# Side-chain changes in a minibinder against cytidine deaminase

The target is cytidine deaminase from Pseudomonadota: MSLKSAALTVRENAHAPYSRFKVGAAIRGASGVVYAGCNVENIAYPEGTCAEAGAIAAMVAAGETRLSEVYVVADSPAPVPPCGGCRQKLAEFGDPDVVVTMANLDGVETAMTIGQLLPGAFGAAHMDKG

The starting design is a 90-residue minibinder: GPMDYDDEMYEMMDKYGDFFYEKLKDMMDDMGIMDDEDKMDLMKFWMYHRYIKFYDEEAVMKFMEYLYEEKGFTEDQMMKFYDMLHFPMV

Structure prediction before any mutation:
């Protein structure tokens, strides 16, 4: 199963009554297995989880702790990058050269590596400051 | 405004500001935040916190003081906004 197909399919199941912004994510584990997740909002806002967290949870539950590729899709006018919390979650399980593809429903795609999304320690005050 | 936003923040606002305003508007209404200028301030800081300078507790405390001292937000409104800052979207 392609990451794109998995992310698009799981996105339809997102629980997003508060923002109405449905996100799907798919990751490839080191084994080549694809894991998928979608955002799950909560009326107590901090208790929600992002789509990437859902995909990671599925991967770890299957006994894998390394991801090699990420695809995220949402209904936005341009592909939206992961928020800082989700970047950090991805970095816990993926090397800096892992590619993260961000897409909208119109088929526009952009890609960044985990390292580009979460620059290295020597620039700690530097988190993508332009 | 209450924050000294950088060029990256302004680029994000240009590209995604209207989009995120619409996605967050109902939540801000539910908090009882009706003034459009206040909503814009909240959305800007939400974007800053979530996409630009996450884990910056000093900035969060500074903005919360601004809401309390300058904008007259109630404690309930401030706690609801603090919860919104931790709302995972993407």

## The site

The binder meets a surface made largely of loops. In its first helix, Y16 lies along target residues A78 to P81, F19 and K23 meet target F21, and D26 forms a salt bridge with target R20. Binder R50, Y51 and F54, around the end of the second helix, cover the target's V80 to G84 stretch. The binder's tail, F87 to V90, reaches target E41, Y45 and G48 to C50, and ends in a backbone hydrogen bond with target C83.

All structures and binding effects described here are computed predictions, not measurements. Each candidate is compared with the reference, the best design so far, which is initially the starting design.

## D83Y

With D83Y, predicted binding comes out weaker than for the reference. In the binder's fourth helix, aspartate and tyrosine both rest against target P46. The larger ring finds no new partner, and the contacts do not explain the loss. D83 stays.

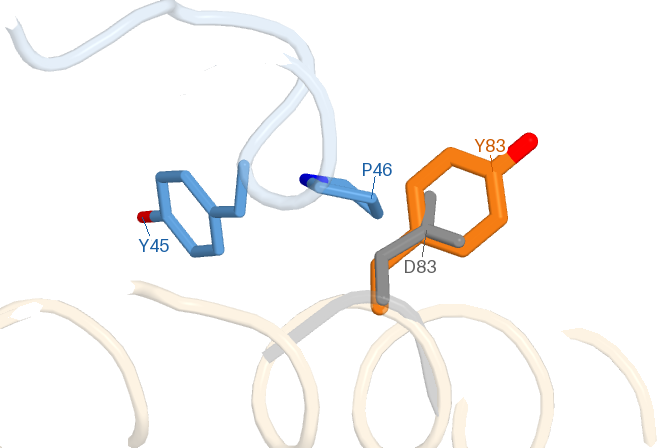
D83Y beside target Y45 and P46, with the old side chain gray, the new one orange and target residues blue. In every panel, a dashed line is a polar contact in that particular model; the description keeps to bonds found in a majority of the models.

## F87M

Once F87M is made, the modelled interaction with the target is strengthened. This tail residue keeps target E41 and Y45 as neighbours and trades target S19 for Y18. The binder's first helix also gains contacts: F19 with target D75, F20 with target F21, and K23 with target R20.

Methionine is hydrophobic but more flexible than phenylalanine, so it may let the binder settle more closely. F87M is carried into the new reference.

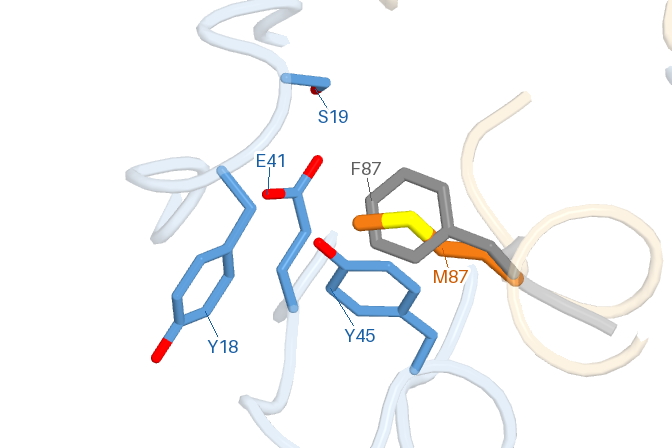
F87M with target Y18, S19, E41 and Y45.

## A59E and M87H

What A59E and M87H do together is reduce predicted binding. Position 59, in the binder's third helix, has no lasting contact with the target in either form. H87 hydrogen-bonds to target E41 and stays against Y45, but leaves Y18. Binder Y55 reaches target Q88, while binder F20 and P88 lose target F21 and P46, respectively.

A new hydrogen bond may not repay the cost of taking polar groups out of water, though the two changes cannot be judged separately. Neither is kept.

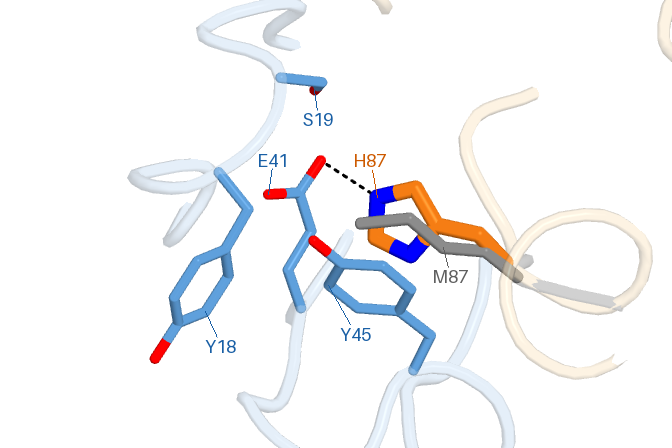
M87H with target Y18, S19, E41 and Y45.

## Y51W

The prediction for Y51W reads as affinity-enhancing. In the binder's second helix, tyrosine lies along target V80 to C83. Tryptophan gives up P82 in that stretch but hydrogen-bonds to the backbone of target P81. Binder K23 gains a salt bridge with target D75. In the tail, M89 gains a backbone hydrogen bond with target A51 as V90 loses its own with target C83.

The indole offers a broad face and an NH donor, which plausibly suit a proline-rich loop with available carbonyls. This candidate becomes the reference.

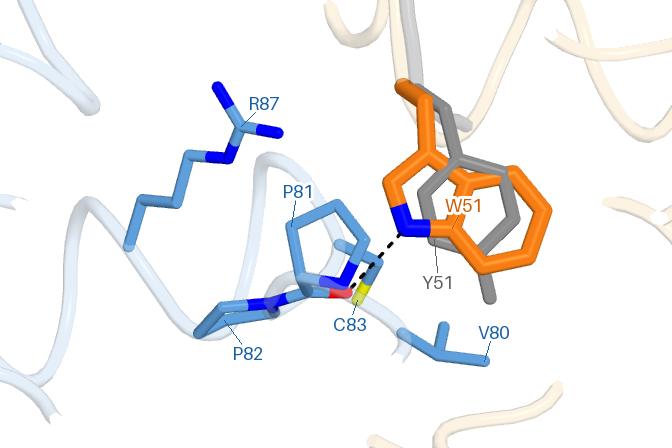
Y51W with target V80, P81, P82, C83 and R87.

## M27S and M87F

The variant assessed here carries M27S and M87F, and its predicted binding is far weaker than that of the reference. In the binder's first helix, M27 spans target Y18, S19 and Y45; serine reaches only Y45, to which it hydrogen-bonds. F87 again meets target S19 in place of Y18. Binder K23 loses its salt bridge, and binder P88 parts from target P46 and C50.

Both methionines cover the same patch, so replacing them together probably loosens it. Both are retained.

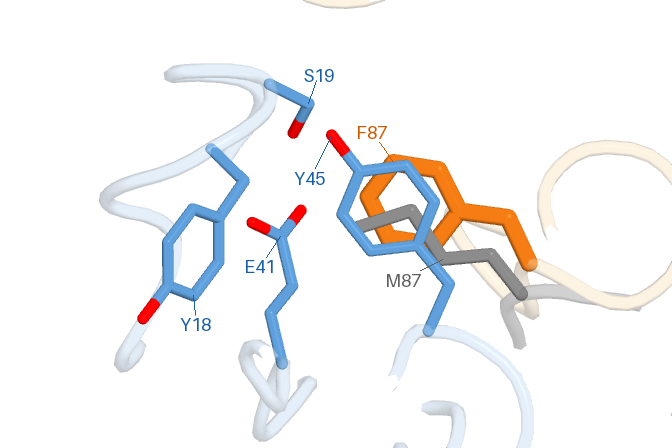
M87F with target Y18, S19, E41 and Y45.

## D83N and M89Y

With D83N and M89Y, computed binding comes out far weaker than for the reference. Binder N83 still touches target P46 but carries no charge. In the tail, Y89 keeps target F21 and hydrogen-bonds to target S19, while the backbone bond to target A51 disappears.

The bulky ring may displace the tail, or the lost charge may matter; this pair cannot tell us which. The reference is unchanged.

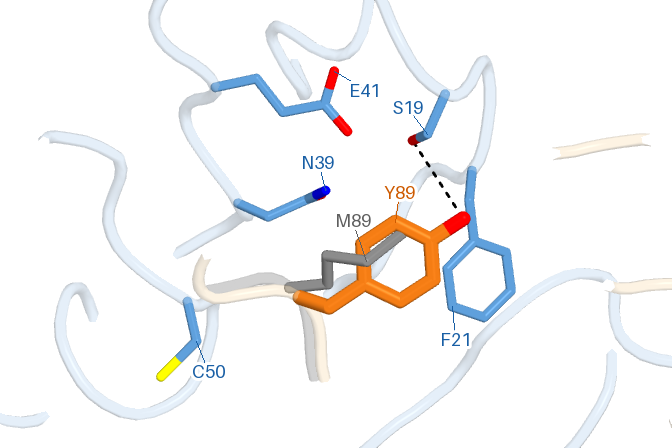
M89Y with target S19, F21, N39, E41 and C50.

## K53G

Once K53G is made, the predicted interaction is severely undermined. This lysine, in the loop after the binder's second helix, has no persistent target contact, and glycine only grazes target G84. Binder V90 gains target V80, but F19, F20 and K23 lose their packing against target D75, F21 and R20, respectively.

Local contacts do not account for so large an effect. Glycine may loosen the loop and alter how the helices sit. K53 stays.

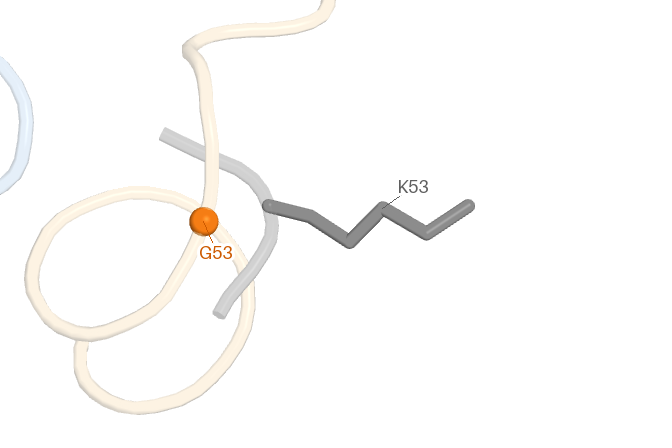
K53G, with no target residue close enough to be drawn.

## R50K and F54W

What R50K and F54W do, basically, is boost predicted binding. K50, in the binder's second helix, keeps the backbone hydrogen bond to target G84 and adds contact with C83. In the following loop, W54 retains target G84 and L118 and extends to R87. Binder D83 gains target Y45, and V90 recovers its backbone bond with target C83 as M89 loses its bond with target A51.

A large aromatic face is a good partner for arginine, which may help, but neither change can be credited alone. Both enter the new reference.

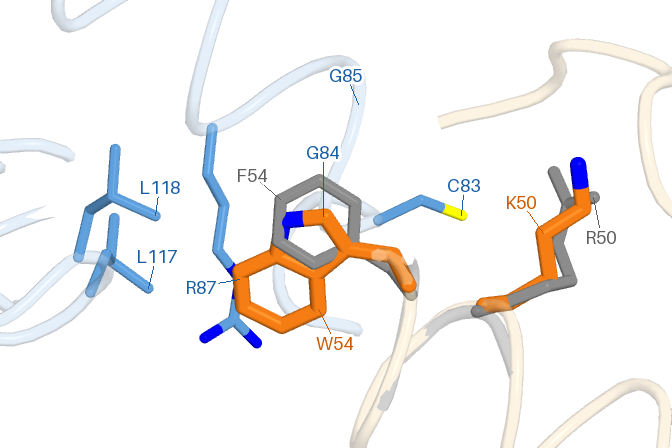
F54W and R50K with target C83, G84, G85, R87, L117 and L118.

## W54T

W54T is annotated as affinity-reducing in the prediction. Tryptophan reaches target G84, R87 and L118, whereas threonine holds none of them. A short, polar side chain apparently cannot bridge the gap from the binder's loop to this patch. W54 is kept.

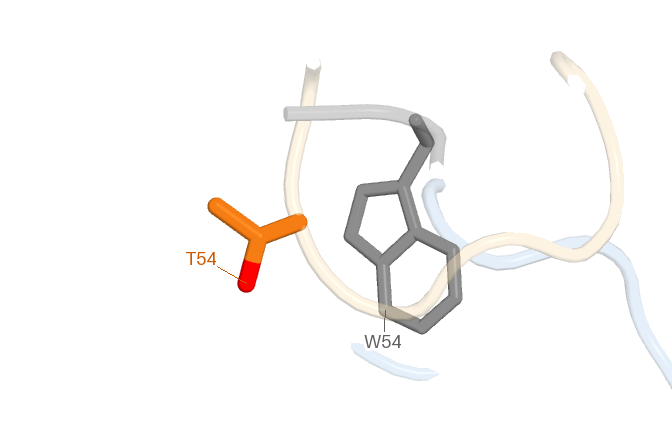
W54T, with the old binder laid onto the new pose and no target residue close enough to be drawn.

## F20I

For the F20I variant, modelled binding is weaker than that of the reference. F20 projects from the binder's first helix onto target F21 and V80. Isoleucine loses both, although binder M89 picks up target S19. Hydrophobicity alone seems insufficient here without the ring's reach. F20 stays.

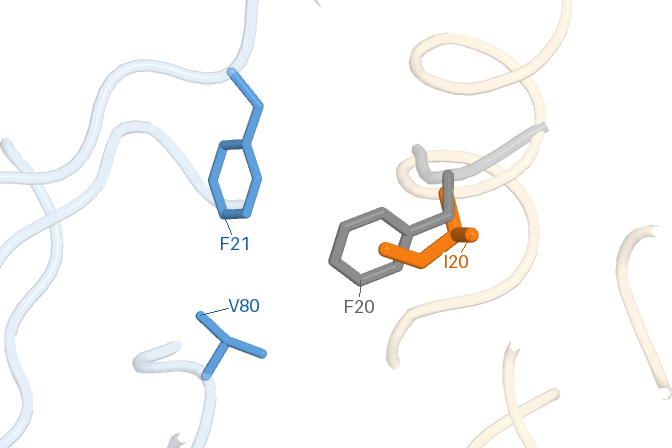
F20I with target F21 and V80.

## W51Y and W54I

With W51Y and W54I, predicted binding comes out weaker than for the reference. Y51 keeps target P81 and C83 but loses V80, and I54 retains only target G84. Binder F20 also leaves target F21.

Here tyrosine too hydrogen-bonds to the target's P81 backbone, so that bond is not unique to tryptophan. Reduced coverage at one or both positions is the likelier cause. Both tryptophans remain.

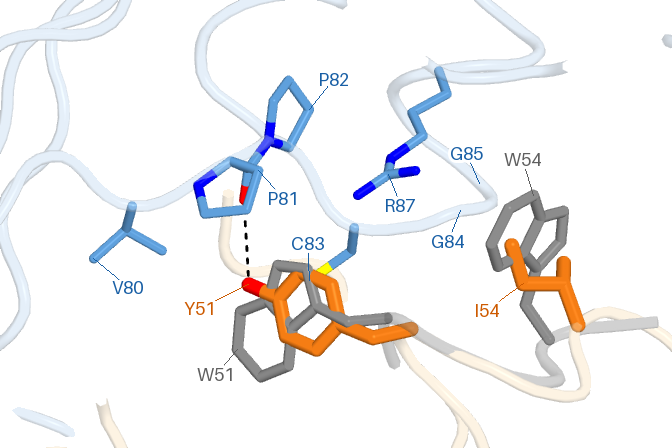
W51Y and W54I with target V80 to G85 and R87.

## P88K

Once P88K is made, the computed interaction is preserved at about the level of the reference. Like proline, lysine lies along target G48, T49 and C50, but it replaces packing against target P46 with a hydrogen bond to that residue's backbone. Binder M89 regains its backbone bond with target A51.

These bonds may offset the loss of proline's rigidity in the tail. With no clear gain, the reference keeps P88.

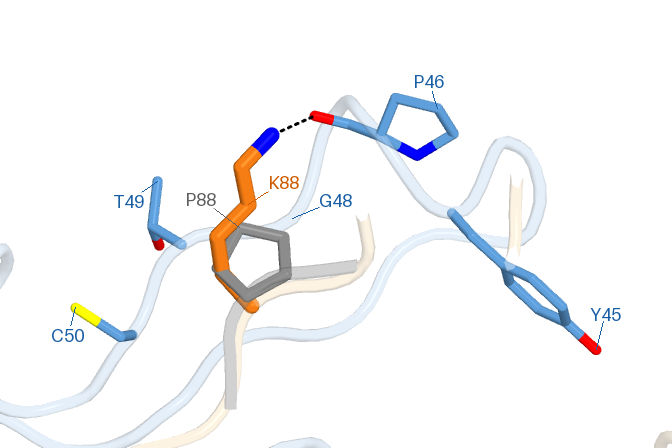
P88K with target Y45, P46, G48, T49 and C50.

## P88H

What P88H does is sharply reduce predicted binding. Histidine keeps target G48 to C50 but loses P46, and binder F20 separates from target F21. Proline and lysine each engage target P46, so histidine may suffer from giving up proline's shape without supplying lysine's hydrogen bond. The change is dropped.

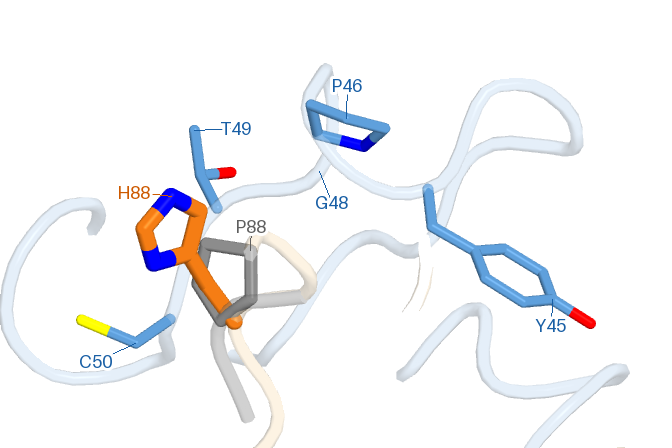
P88H with target Y45, P46, G48, T49 and C50.

## K23Y and W54H

The prediction for K23Y with W54H is strongly affinity-reducing. In the binder's first helix, Y23 touches target S19 as well as R20 and F21, but lacks lysine's hydrogen bond to the R20 backbone. H54 sits against target G84 and G85, no longer reaching R87 or L118. Either loss could contribute, and neither change is carried forward.

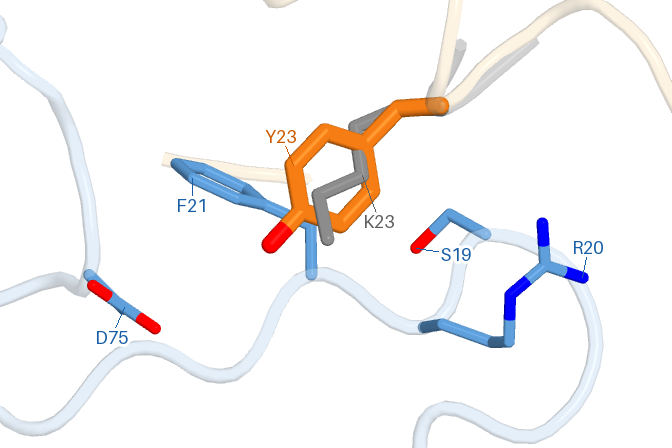
K23Y with target S19, R20, F21 and D75.

## M87F

Here M87F is assessed alone, and its predicted binding is weaker than that of the reference. Phenylalanine keeps target E41 and Y45 and adds S19, which binder M89 now touches too.

Extra contacts evidently need not mean a better fit. The result agrees with the earlier F87M comparison and suggests that this spot suits a flexible chain better than a ring. M87 stays.

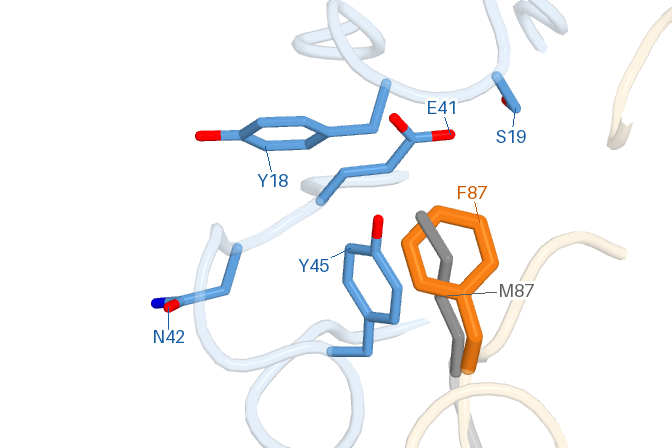
M87F with target Y18, S19, E41, N42 and Y45.

## F19D

With F19D, modelled binding comes out far weaker than for the reference. F19, in the binder's first helix, covers target F21, D75, S76 and P77; aspartate holds none of them. Binder Y16 also loses target P79 and V80, including its hydrogen bond, although binder F20 gains target P77 and binder V90 gains target V80 and P82.

Removing the ring and placing a negative charge near target D75 probably shifts the helix. F19 is retained.

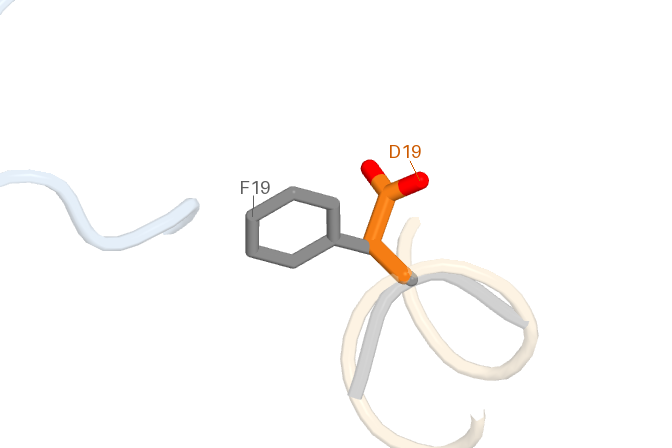
F19D, with the old binder laid onto the new pose and no target residue close enough to be drawn.

## The final design

The best design carries R50K, Y51W, F54W and F87M. It is predicted to bind far better than the starting design, and its interface is modelled with confidence.

Its sequence is: GPMDYDDEMYEMMDKYGDFFYEKLKDMMDDMGIMDDEDKMDLMKFWMYHKWIKWYDEEAVMKFMEYLYEEKGFTEDQMMKFYDMLHMPMV

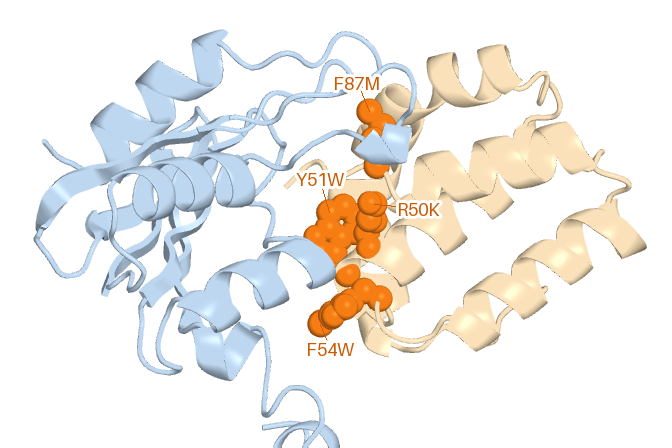
The whole final complex, with the target pale blue, the binder pale orange and side chains that differ from the start as orange spheres.

## What this target wants from a binder

On the binder's first helix, the predictions favor aromatic rings at 19 and 20, around target F21. Binder Y16, K23, D26 and M27 complete that face with packing, hydrogen bonds and a salt bridge, though none is tested alone.

In the binder's middle, they favor large aromatics: W51 along the target's V80 to C83 loop, and W54 reaching target R87 and L118. Binder K50 supplies a backbone hydrogen bond, but its advantage over arginine is unresolved.

In the tail, they favor flexible methionine at 87, against target E41 and Y45, and proline or lysine at 88. Binder M89 and V90 add nonpolar contact with target F21.

The predictions argue against aspartate at binder position 19, shorter side chains at 20 and 54, glycine at 53, tyrosine at 83, phenylalanine at 87 and histidine at 88. Candidates that gain a hydrogen bond while shedding several packing contacts also fare poorly in the models, so judge each change across the whole interface.